The target is a phage protein from Lactobacillaceae, possibly a single domain of it.

Target sequence: MNIKVNDKEFELNFGIGFLRELDKVAGVDVQGISMGMALTRTLPALKGWDMLALINALYCATHADNPRPSYDDVANAVGSQTDKQIEKLFTDVLAELKKSPVVRFSVNKLTQN

Starting nanobody binder, numbered sequentially along the chain like the target: QVQLVESGGGLVQAGGSLRLSCAASGRTTSIFAMGWFRQAPGKEREFVAAIRWIGGTTYYADSVKGRFTISRDNAKNTVYLQMNSLKPEDTAVYYCAARGGIFASDFEEDDFDYWGQGTQVTVSS

Every structure and binding effect described here was predicted by computation, and none was measured.

The first variant, F32E, was strongly disfavored by the calculation. In the parent sequence, F32 of CDR1 packed against the target's K4. Glutamate might seem a natural partner for lysine, but the model could no longer place the binder reliably, suggesting that a ring against the lysine's hydrocarbon stem mattered more than an opposite charge.

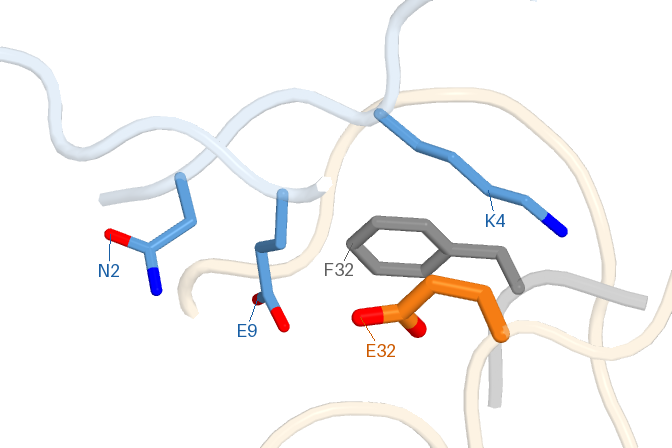
F32E near target N2, K4 and E9, with the old side chain gray, the new one orange and target residues blue, as in all close-ups. These views use one predicted model apiece and draw its polar contacts as dashes; the text counts only contacts that most of the models share.

F103L/D110E, in CDR3, was expected to reduce affinity. F103 had rested against target M1, N2, L12, L89, D92 and E96, while the backbone of D110 hydrogen-bonded to target K84. The variant had no dependable binding mode. Leucine may have filled the partly hydrophobic site less well, though the two mutations could not be separated.

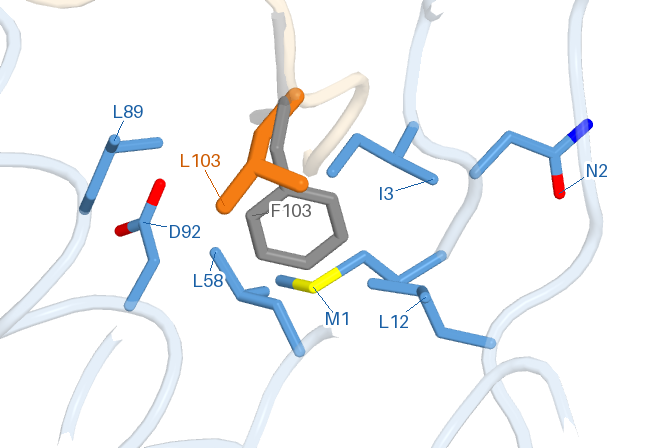
F103L with target M1, N2, I3, L12, L58, L89 and D92.

A104G was inferior by the score. Alanine and glycine both only grazed target D92, but the binder's S105 lost its packing and hydrogen bond with D92, and its R52 lost a hydrogen bond to the backbone of target N2. Glycine may have loosened CDR3, with effects beyond the mutated position.

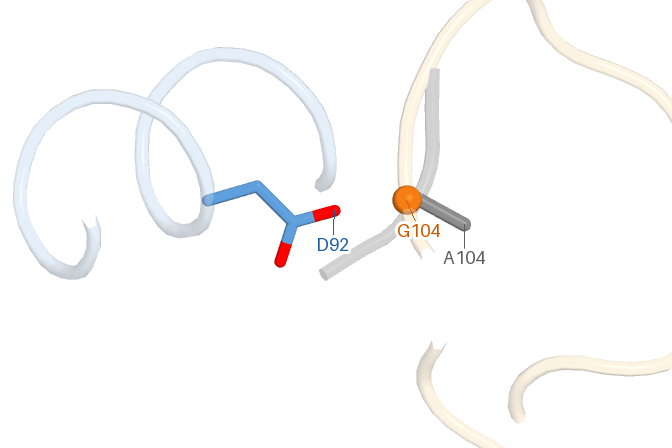
A104G beside target D92.

With G100R, the binder was far less likely to bind, by the model. This CDR3 glycine had made only glancing contact with target Q85, and with arginine no credible complex emerged. The loop probably lacked room for a long side chain there, or needed a backbone shape that glycine adopts easily.

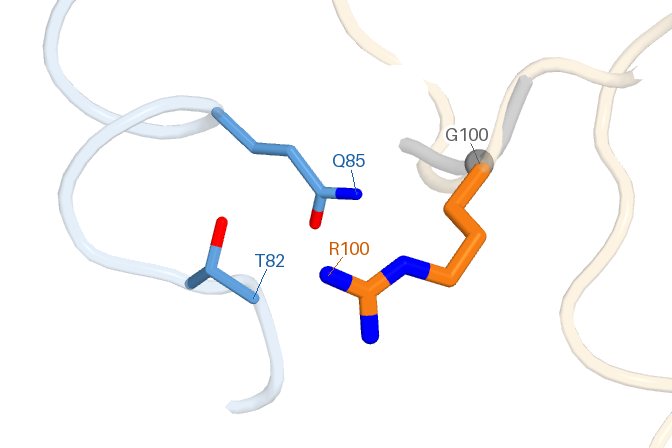
G100R laid onto the earlier design's pose, with target T82 and Q85.

I54R/F103R was predicted to be very harmful. I54, in CDR2, had packed on target K4, D7 and E9, and F103 on the patch around target L12 and L89. Although both sites offered acidic neighbors, the arginine variant had no well-defined placement. Trading two nonpolar contacts for charges was a plausible cause, with each one's share unknown.

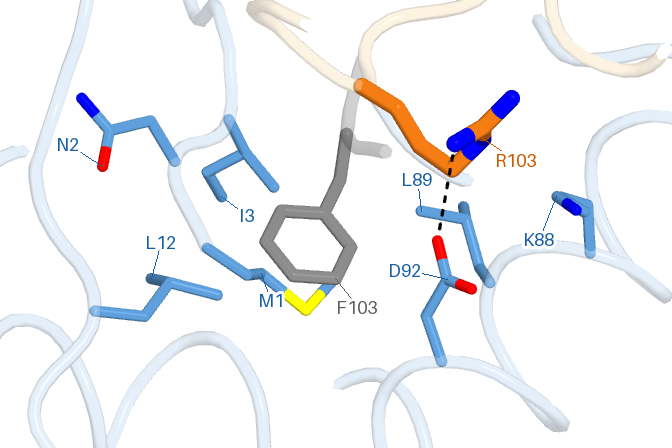
F103R with target M1, N2, I3, L12, K88, L89 and D92.

The calculation heavily disfavored I31E. The binder's I31 had only brushed target K4, yet glutamate left the docking uncertain. So light a contact did not explain the result, but this was the second acid placed near K4 to fare badly.

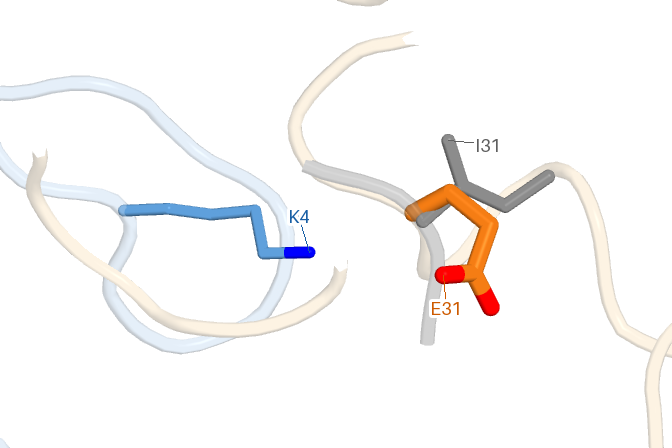
I31E beside target K4.

R52E/F103R was far inferior by the score. R52, in CDR2, had formed a salt bridge with target E9 and a hydrogen bond to the backbone of target N2. The variant could not be positioned with confidence. Glutamate would be expected to repel E9, but F103R also removed the CDR3 ring from its site, so neither mutation could be blamed alone.

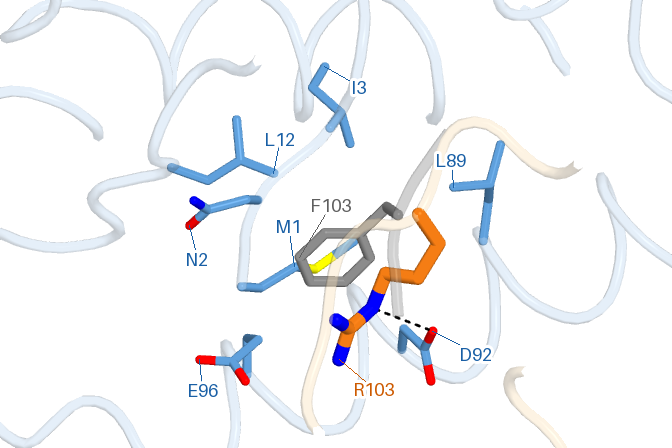
F103R with target M1, N2, I3, L12, L89, D92 and E96.

F32Y/D111G was expected to enhance affinity greatly. Tyrosine kept the packing on target K4 and added a hydrogen bond to the backbone of target N2, while the binder's R52 exchanged its bond to that backbone for another with N2. In CDR3, D111 had packed on and formed a salt bridge with target K88, which glycine hardly reached. The binder's R99 now packed on K88 despite their like charges, and D110 lost its backbone bond to target K84.

A ring that also hydrogen-bonds was an attractive explanation, but glycine may equally have let CDR3 settle differently. Both mutations were carried into the new parent sequence.

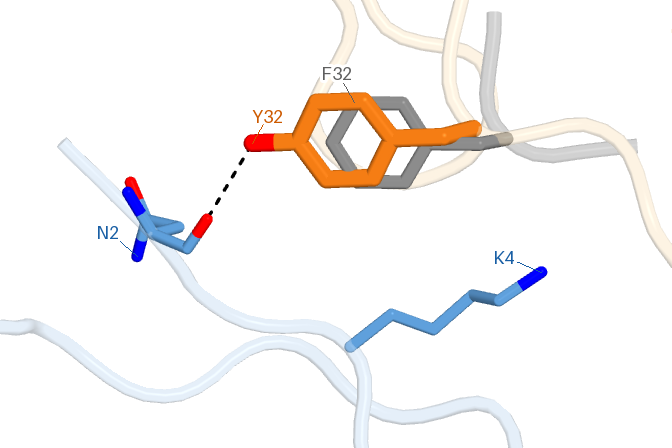
F32Y with target N2 and K4.

D106S was predicted to be harmless but no improvement, and was not kept. The binder's D106 had paired with target K88 while lying close to the like charge of target D92. Serine made no lasting contact, and neighboring S105 gained hydrogen bonds to target D92 and K99. The lost attraction may have been offset by those bonds and by relief of the repulsion.

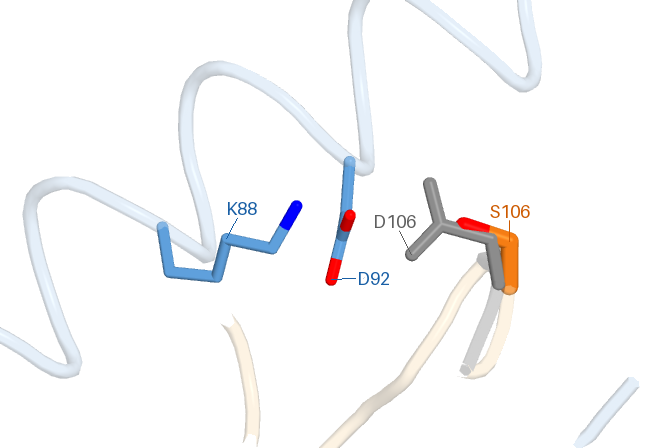
D106S with target K88 and D92.

G101R made the binder much less likely to bind, by the model. The CDR3 glycine had lain lightly against target K4, Q81 and Q85, and the variant found no convincing fit. Arginine probably crowded this stretch, and would have brought positive charge toward a lysine-rich surface.

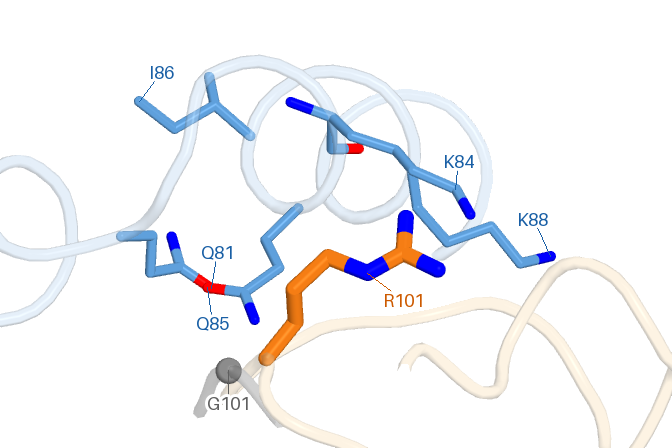
G101R laid onto the earlier design's pose, with target Q81, K84, Q85, I86 and K88.

G55F, in CDR2, was disfavored by the calculation. The glycine's backbone had hydrogen-bonded to target E9, whereas phenylalanine only packed against it. Contact with a ring was apparently a poor exchange for a polar bond to this acidic residue.

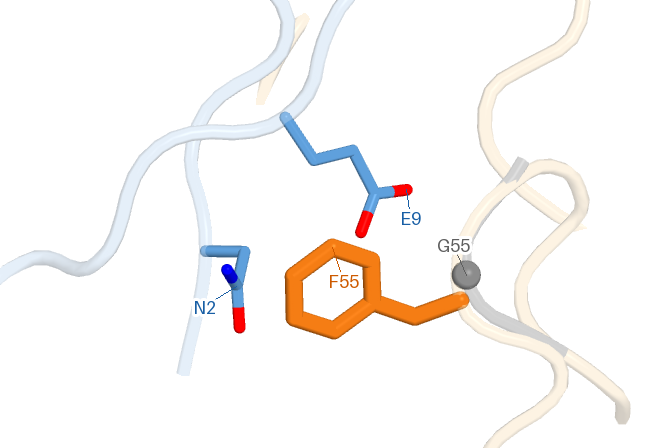
G55F with target N2 and E9.

G100N was expected to reduce affinity sharply. The binder's faint contact with target Q85 again gave way to an unresolved complex. Asparagine is neutral and much smaller than arginine, so the shared result pointed to a need for glycine's size or flexibility rather than to a problem of charge.

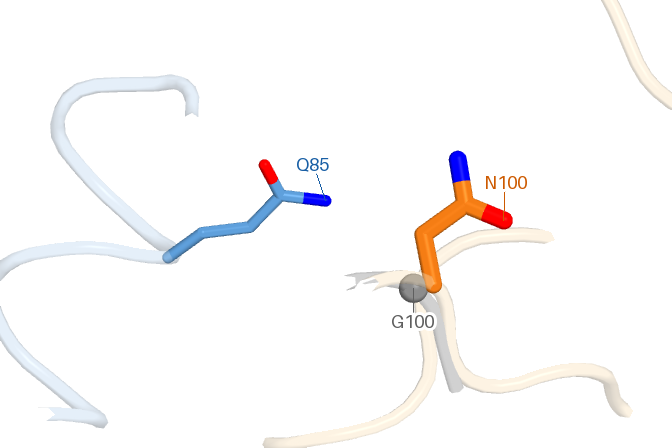
G100N beside target Q85.

S105P was predicted to be harmful. Proline kept serine's packing on target D92 and E96 but lost the backbone hydrogen bond to target K99. The binder's R99 also stopped packing on target K88, and D106 lost its salt bridge to that lysine. The rigid ring may have reshaped this part of CDR3.

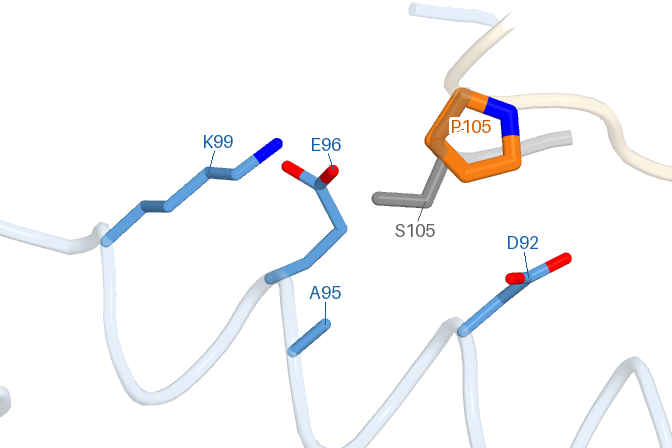
S105P with target D92, A95, E96 and K99.

G100T/I102Y scored as far inferior. The binder's I102 had been deeply engaged, packing on target I3, K4, A77, V78, Q81 and L89, with backbone hydrogen bonds to K4 and Q81. No trustworthy arrangement remained. Tyrosine may have been too large for that pocket, but both earlier replacements of G100 had been very damaging alone, so threonine could have sufficed.

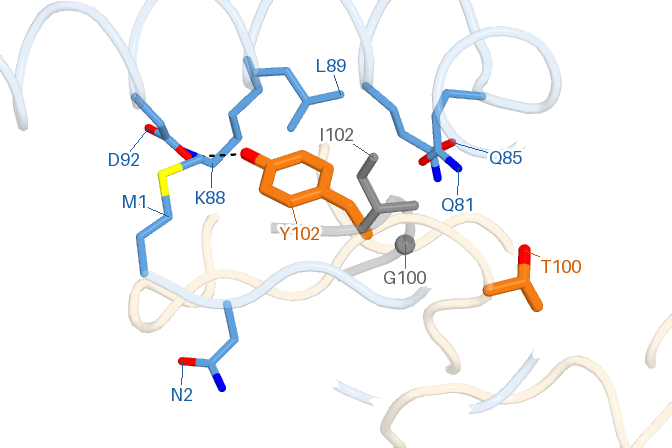
G100T/I102Y with target M1, N2, Q81, Q85, K88, L89 and D92.

S30L, in CDR1, was favored by the calculation and joined the parent sequence. Serine and leucine both made only marginal contact with target K4, so the contacts did not account for the gain. An effect on the shape of the loop was one possibility.

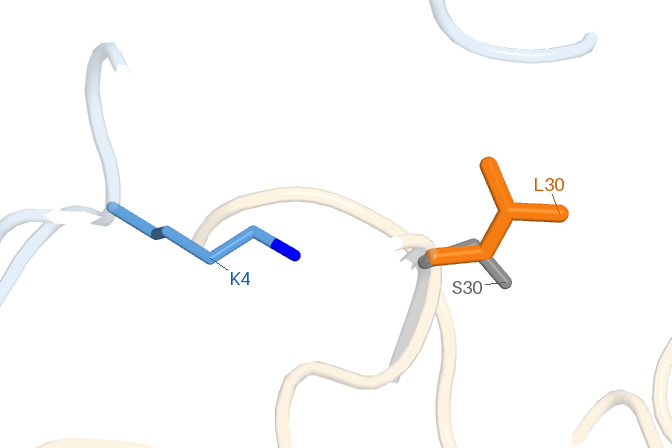
S30L beside target K4.

L30F left the binder less likely to bind, by the model. Phenylalanine skimmed target K4 just as leucine had, and again the contacts gave no explanation. Greater bulk and hydrophobicity were evidently not enough, so leucine stayed.

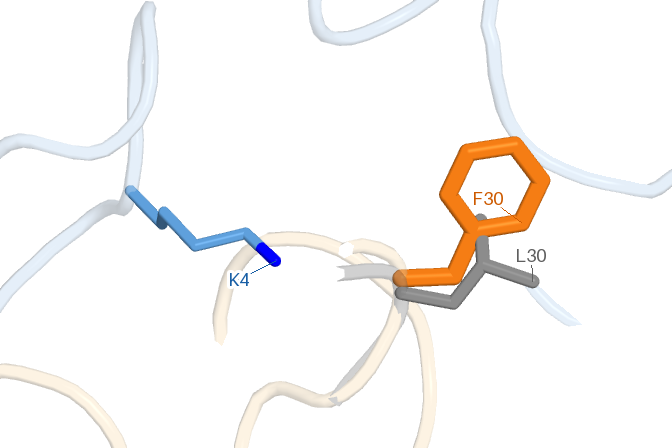
L30F beside target K4.

I54L/F103Y was predicted to be severely harmful. Leucine touched the same target residues as isoleucine: K4, D7, K8 and E9. Y103 kept packing on target M1, L89 and D92 and gained a hydrogen bond to D92, but lost contact with L12 and E96. The binder's S105 gained a bond to target K88, while Y32 and R52 both lost their hold on target N2. The hydroxyl may have drawn the ring away from L12 and shifted the binder, although I54L could also have contributed.

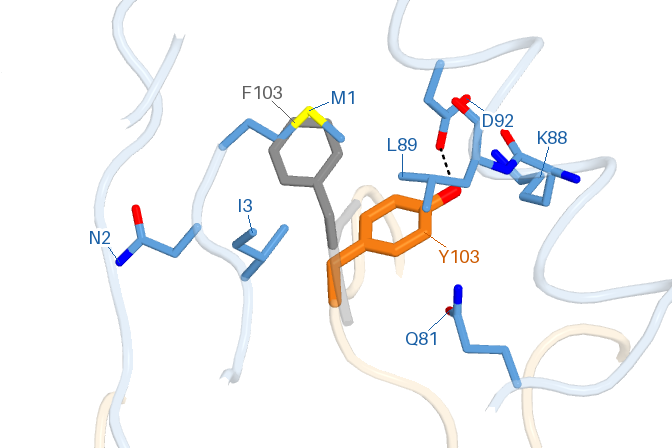
F103Y with target M1, N2, I3, Q81, K88, L89 and D92.

The best design overall carried S30L/F32Y/D111G. It was far superior to the start by the score, and its interface was modelled with confidence.

Final sequence: QVQLVESGGGLVQAGGSLRLSCAASGRTTLIYAMGWFRQAPGKEREFVAAIRWIGGTTYYADSVKGRFTISRDNAKNTVYLQMNSLKPEDTAVYYCAARGGIFASDFEEDGFDYWGQGTQVTVSS

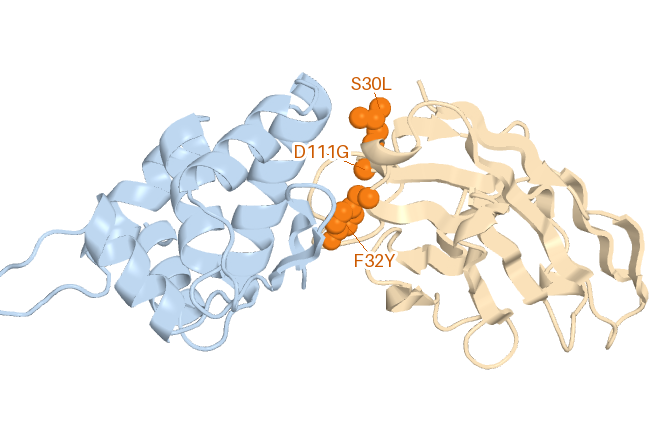
The final complex, with the target pale blue, the binder pale orange and side chains that differ from the start as orange spheres.

Against this target, the predictions favored a nonpolar CDR3 tip, with I102 among target I3, A77, V78 and L89 and F103 against M1, L12 and L89, though neither binder position was mutated alone. The target's N-terminal strands were held by backbone hydrogen bonds from binder T29, I31 and I102 to K4, by an aromatic Y32 reaching N2 and K4, by a basic R52 pairing with E9, and by I54 packing alongside. On the helical side, binder D110 and D113 paired with target K88 and K84, and binder R99 and S105 engaged target D92. The charge at binder position 106 appeared dispensable.

The calculations also favored leucine at binder position 30, glycine at 55, 100 and 101, alanine at 104, and glycine at 111 in company with Y32. They argued against acids at 31 and 32 and proline at 105, and every variant that replaced F103 fared worse, always with a second mutation present. Light contact was a poor guide to where the binder could be changed, since some of the largest predicted losses came at residues that scarcely met the target.